# Reshaping a nanobody against serine acetyltransferase

The target was serine acetyltransferase from Gammaproteobacteria.

Target sequence: MWELIFSDVYRWEGNKRITSLFKCFLKYKGFRFAIFLRFASSTANVPVINIISKLLYALAKIIYTTDINFRCSMGPGFRIHHVFCTTWGPGVKIGANFTALHNVTIAGVNDKYPQIGDNVYIGTGSCILGDVKIGNNVTVGAHTLVNKDVPDNAVVVGSPFRIISYKGSSNMIKNPLPL

Starting nanobody, numbered sequentially rather than by an antibody scheme: QVQLVESGGGSVQAGGSLRLSCAASGNSLDFGVMGWFRQAPGKEREGVAALKVYTDDTYYADSVKGRFTVSLDNAKNTVYLQMNSLKPEDTALYYCAAAGVLRPSYRKFLENPDYWGQGTQVTVSA

All structures and binding effects described here were computed, not measured.

## CDR2 and the target loop around S73

The first variant carried V53L in the binder's CDR2, and predicted binding was weaker. V53 had made no steady contact with the target, and the longer leucine only grazed the target's S73. The extra bulk may have disturbed the loop while offering little in return, so the starting design remained the incumbent, the best design so far.

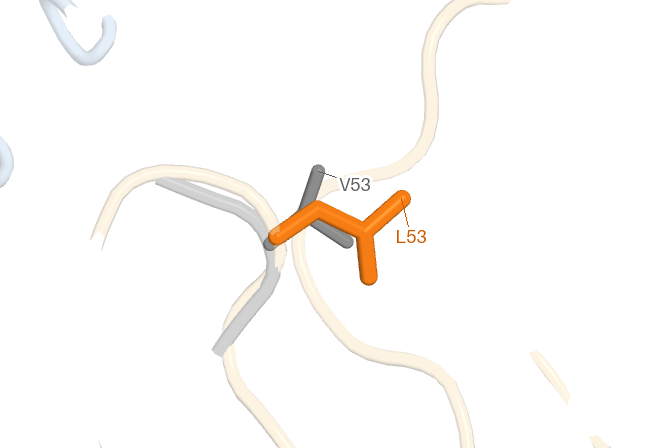
V53L, with the old side chain in gray and the new one in orange; target residues, blue in these close-ups, are too distant to appear here. Dashes in these pictures mark polar contacts in a single prediction; only those that persist from model to model count as bonds in the text.

Next door, Y54F left predicted affinity essentially unchanged. The tyrosine had rested against the target's M74 and G75 while its backbone hydrogen-bonded to S73. Phenylalanine kept all of this and also reached the target's L4 and P76, although the binder's V101 lost touch with P76. The hydroxyl appeared dispensable, but removing it brought no clear advantage, and the incumbent kept Y54.

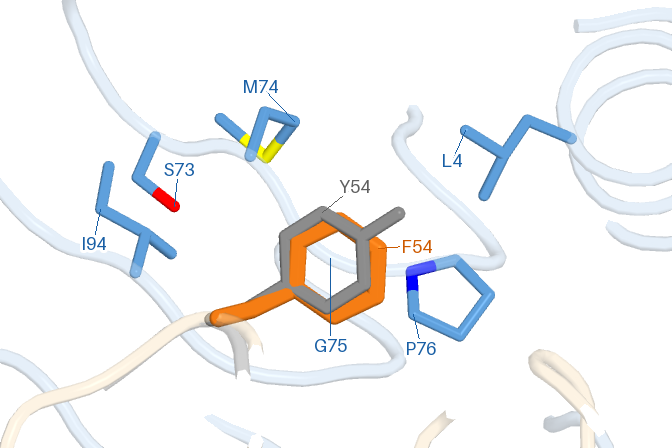
Y54F with the target's L4, S73, M74, G75, P76 and I94.

## CDR3 and the target's C-terminus

In CDR3, the substitution S105W produced a predicted loss. The small serine had sat against L179, the target's last residue. Tryptophan found no steady partner, and the binder's K108 also stopped leaning on L179. The indole was probably too large to fit beside the end of the target chain, and serine stayed.

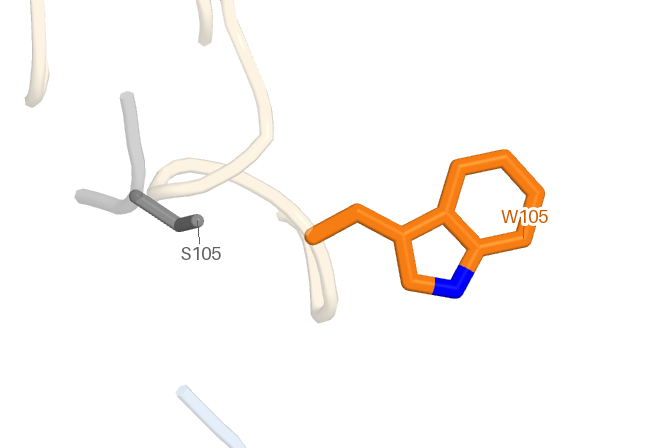
S105W, with the old binder laid onto the new pose and no target residue near enough to draw.

One position earlier, P104Y increased predicted affinity. Proline had touched the target's L179, whereas tyrosine lay against a different patch, formed by P76, A96 and D118. The binder's Y54 also gained contact with the target's L4. An aromatic ring with a polar tip plausibly suited this mix of nonpolar and charged surface, and the variant became the incumbent.

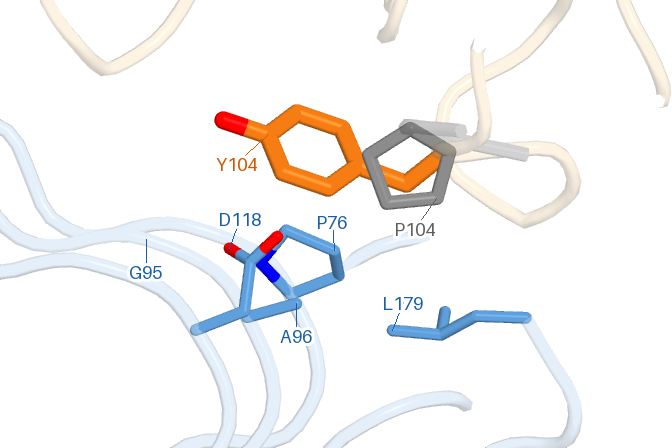
P104Y with the target's P76, G95, A96, D118 and L179.

On that background, K108Y had no appreciable predicted effect. In the incumbent, the lysine lay along the target's L179 and hydrogen-bonded to the backbone of P178, but tyrosine held on to neither. Elsewhere, the binder's L102 gained contact with the target's E3, and Y104 exchanged the target's D118 for L179. These adjustments may have offset the loss, and K108 was retained.

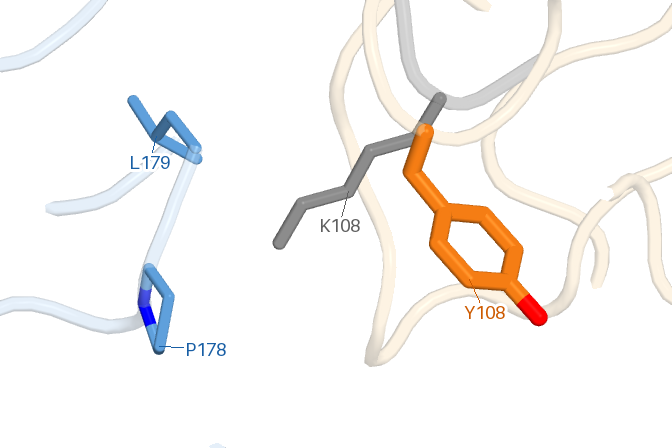
K108Y with the target's P178 and L179.

## The target's N-terminal helix and D118

V101W, in CDR3, was predicted to destabilize the complex severely. Valine had nestled against E3 and L4 of the target's N-terminal helix and P76 of a neighboring loop. With tryptophan, the nanobody could not be placed reliably on the target, so there were no new contacts to interpret. A snug site with no room for an indole was a likely explanation, and the variant was dropped.

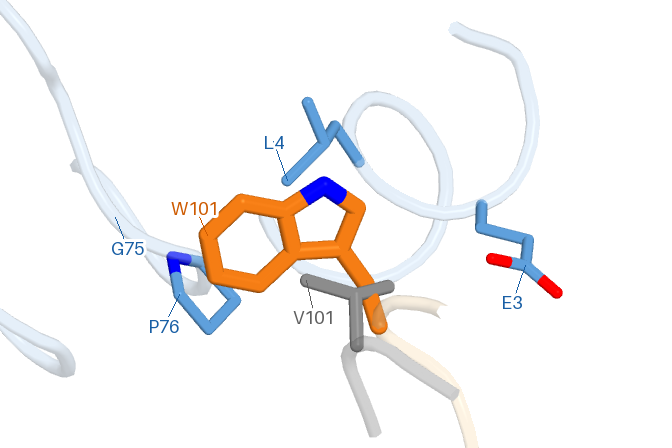
V101W with the target's E3, L4, G75 and P76.

Back in CDR2, K52Q brought a large predicted loss. The lysine had formed a salt bridge with the target's D118, and the variant had no dependable binding arrangement. Glutamine can form hydrogen bonds but carries no charge, which suggested that the charge pair helped anchor the nanobody. The incumbent kept its lysine.

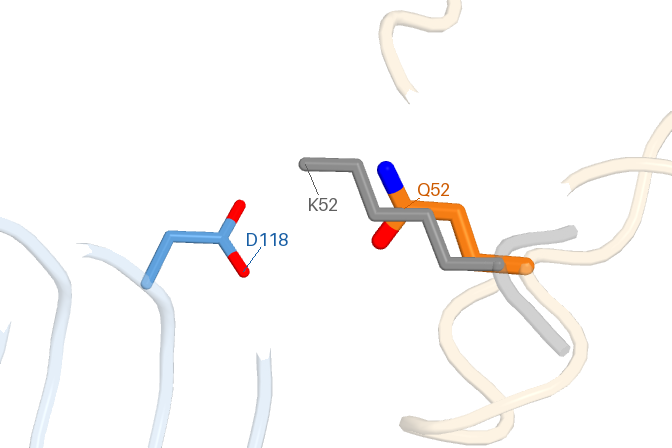
K52Q with the target's D118.

With V101E, predicted affinity fell sharply. The valine's fit against the target's E3, L4 and P76 gave way to a complex whose geometry was uncertain. Glutamate would have put a negative charge beside the acidic E3 and against nonpolar side chains, probably a poor match on both counts. Valine stayed in place.

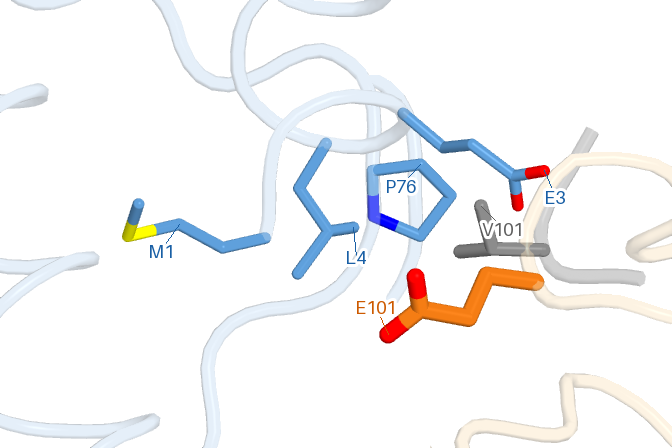
V101E with the target's M1, E3, L4 and P76.

The next variant combined K52R, Y54Q and K108L, and its predicted effect was strongly negative. The original residues had supplied, respectively, the salt bridge to the target's D118, a ring against L4 and the M74 to P76 stretch, and a hydrogen bond to the backbone of P178. No trustworthy placement emerged for the variant, which was discarded. Arginine kept the charge but changed its shape, glutamine removed the ring, and leucine lacked a side-chain hydrogen-bond donor. Any of these could have contributed, and none could be singled out.

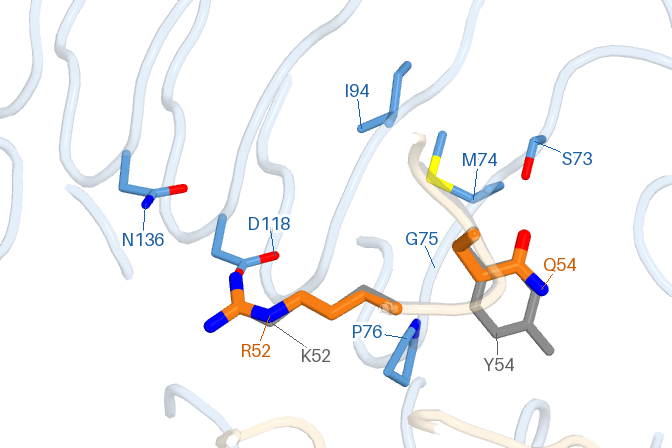
Y54Q and K52R, with the variant laid onto the earlier design's pose, near target residues including S73, M74, G75, P76 and D118.

## Polar side chains in CDR2 and CDR1

T55I, in CDR2, left predicted binding about where it was. Threonine had touched the target's I94, and isoleucine extended that contact to K93 and Q115. Both side chains branch close to the backbone, which may explain why the exchange was tolerated. Covering more of the target gave no clear benefit, however, and T55 remained.

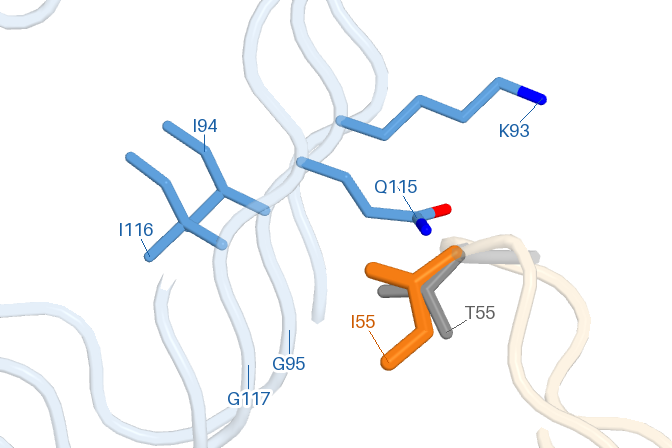
T55I with the target's K93, I94, G95, Q115, I116 and G117.

In CDR1, D30E decreased predicted affinity. Aspartate had hydrogen-bonded to the backbone of the target's M1, despite lying near the like-charged E3. Glutamate lost that bond and only brushed E3, while the binder's L102 lost its contact with the target's S7. The added methylene apparently spoiled the hydrogen-bond geometry without removing the negative charge, so the substitution was not kept.

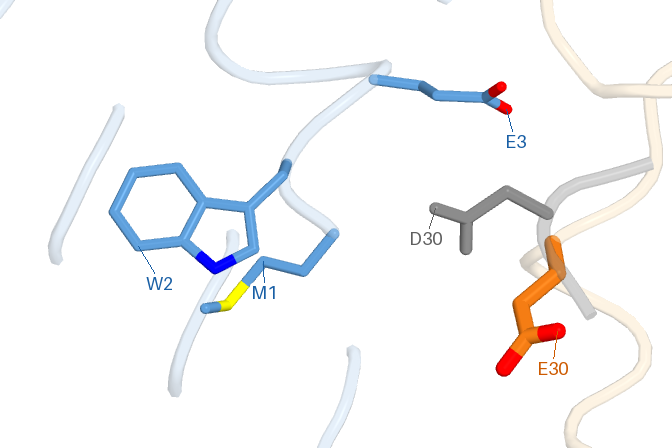
D30E with the target's M1, W2 and E3.

## CDR3 and CDR2 around the target's P76

Together, D56G, V101P and Y104P were predicted to be roughly neutral. D56 had formed a salt bridge with the target's K93 and rested against Q115, whereas glycine merely skimmed K93. P101 kept the valine's contact with the target's E3 but not with L4 or P76. Restoring proline at 104 traded the target's P76, A96 and D118 for L179.

The binder's Y54, T55 and L102 also lost their respective contacts with the target's L4, I94 and S7. In return, the binder's D57 formed a salt bridge with the target's K133, and L102 settled against P76. These new interactions may have compensated, though the contacts did not fully explain the even result. The incumbent stood.

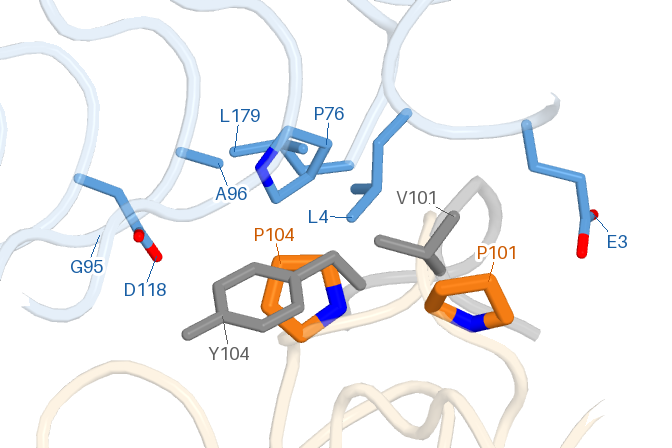
Y104P and V101P from the variant containing D56G, with the target's E3, L4, P76, G95, A96, D118 and L179.

When V101P and Y104P came with R107G instead, predicted binding was weaker than the incumbent's. P101 again touched the target's E3 and P104 its L179, and the binder's Y54 and T55 again parted from the target's L4 and I94. This time the compensating contacts did not appear. Neither arginine nor glycine at 107 touched the target steadily, although glycine might have loosened CDR3. Because this variant and the previous one differed at both 56 and 107, the loss could not be assigned to R107G alone. None of the substitutions was carried forward.

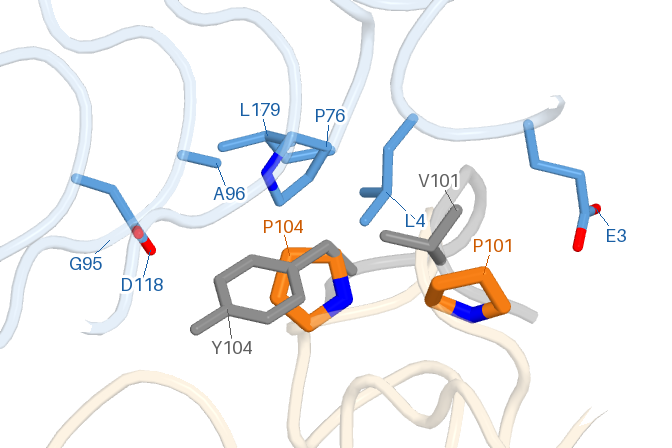
Y104P and V101P from the variant containing R107G, with the target's E3, L4, P76, G95, A96, D118 and L179.

The combination of Y54F, V101P and L102T gave a predicted gain. F54 preserved the tyrosine's contacts with the target's L4, M74, G75 and P76, along with the backbone hydrogen bond to S73. P101 lay against the target's E3 and L4 but gave up P76. Where L102 had touched the target's S7, threonine rested against E3 and hydrogen-bonded to it, and the binder's D30 no longer sat close to that same negative charge.

A small hydroxyl side chain is a natural partner for glutamate, and proline may have stiffened the loop. Still, no variant tested L102T or V101P alone, and Y54F had been neutral in the starting design, so the credit belonged to the set. All three entered the incumbent, alongside Y104.

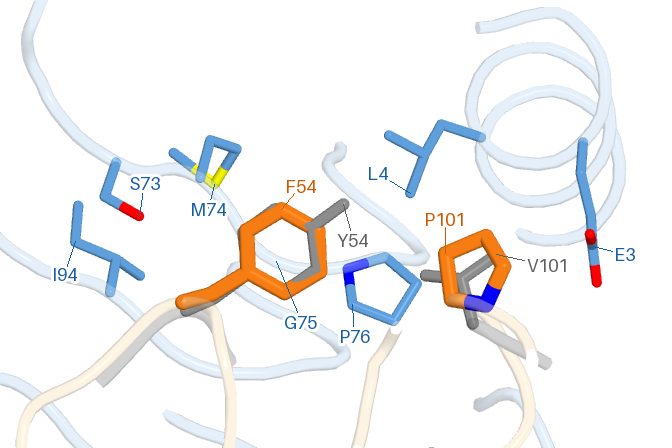
Y54F and V101P with the target's E3, L4, S73, M74, G75, P76 and I94.

P101W, S105V and K108I, all in CDR3, made predicted binding much weaker. The nanobody shifted, with residue 101 leaving the target's E3 and L4 to lie against S73, M74, G75 and G95 and hydrogen-bond to S73. The binder's F54 lost the target's L4 and its own bond to S73, picking up K93 instead. The binder's D30 moved its hydrogen bond from M1 to S73, and D57 ended up near the target's like-charged D118.

At the target's C-terminus, V105 kept the serine's contact with L179, but I108 lost the lysine's hold on P178 and L179. Crowding by tryptophan would fit the earlier V101W result, although the other substitutions may have shared the blame. The incumbent was unchanged.

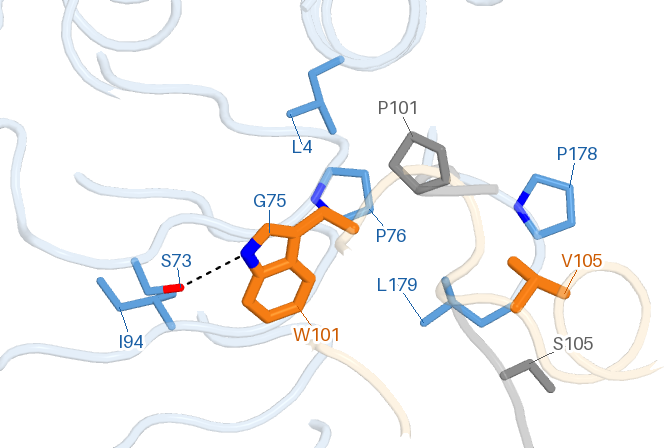
P101W and S105V with the target's L4, S73, G75, P76, I94, P178 and L179.

## The base of CDR3

A99L was predicted to stabilize the complex. Neither alanine nor leucine made steady contact with the target, so the contacts did not explain the gain. The larger side chain may have filled space within the nanobody and supported CDR3, but that was only a conjecture. This variant became the incumbent.

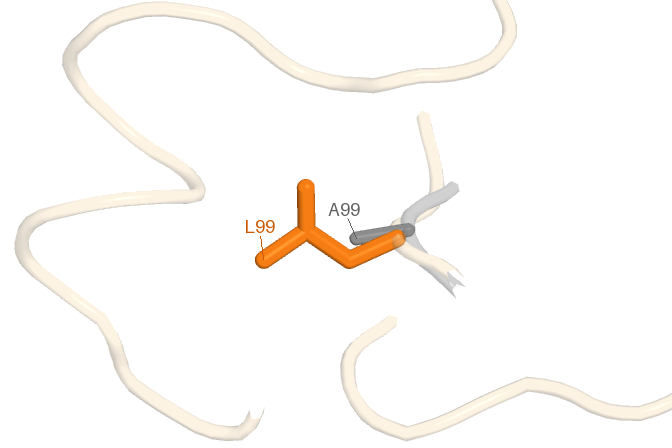
A99L, with no target residue close enough to be shown.

## What this target wants from a binder

The best design overall carried Y54F, A99L, V101P, L102T and P104Y. Its predicted binding was far stronger than the starting nanobody's, and its interface was modelled with confidence.

Final sequence: QVQLVESGGGSVQAGGSLRLSCAASGNSLDFGVMGWFRQAPGKEREGVAALKVFTDDTYYADSVKGRFTVSLDNAKNTVYLQMNSLKPEDTALYYCAALGPTRYSYRKFLENPDYWGQGTQVTVSA

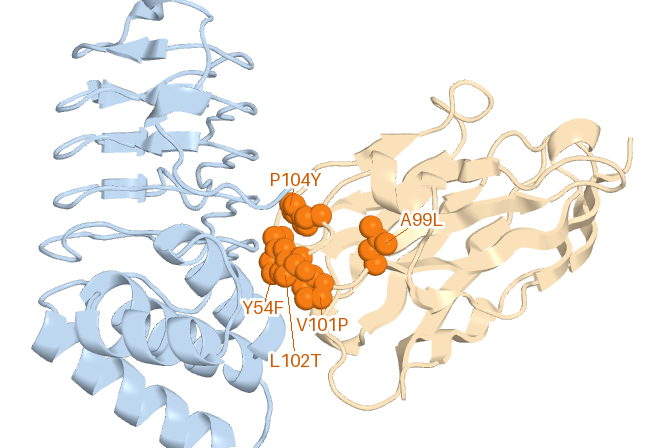
The whole final complex, with the target in pale blue, the binder in pale orange and the side chains that differ from the start as orange spheres.

At the center of the interface, the predictions favored aromatic rings around the target's P76. At binder position 54, either phenylalanine or tyrosine covered the target's L4 and M74 to P76 while the backbone bonded to S73. At 104, tyrosine reached the target's P76, G95, A96 and D118. Against the N-terminal helix, the predictions favored a compact, nonpolar valine or proline at 101, and the best combination added a threonine at 102 that hydrogen-bonded to the target's E3. Leucine was preferred to alanine at 99, despite having no steady target contact.

Around that center, the favored design relied on polar anchors. The binder's K52 paired with the target's D118, and the short D30 bonded to the backbone of M1. The binder's T55 and D56 met the target near K93, with D56 forming a salt bridge, though both positions appeared more forgiving. The target's C-terminus was held by the binder's small S105 and by hydrogen bonds from R107 and K108 to its backbone, although K108 could be exchanged for tyrosine at little predicted cost.

The predictions argued against tryptophan at 101 or 105, a negative charge at 101, and removing the positive charge at 52. Even one extra methylene at 30 or 53 weakened predicted binding. Nor was touching more of the target enough in itself, as T55I showed: the predictions favored side chains whose size and charge suited their particular site.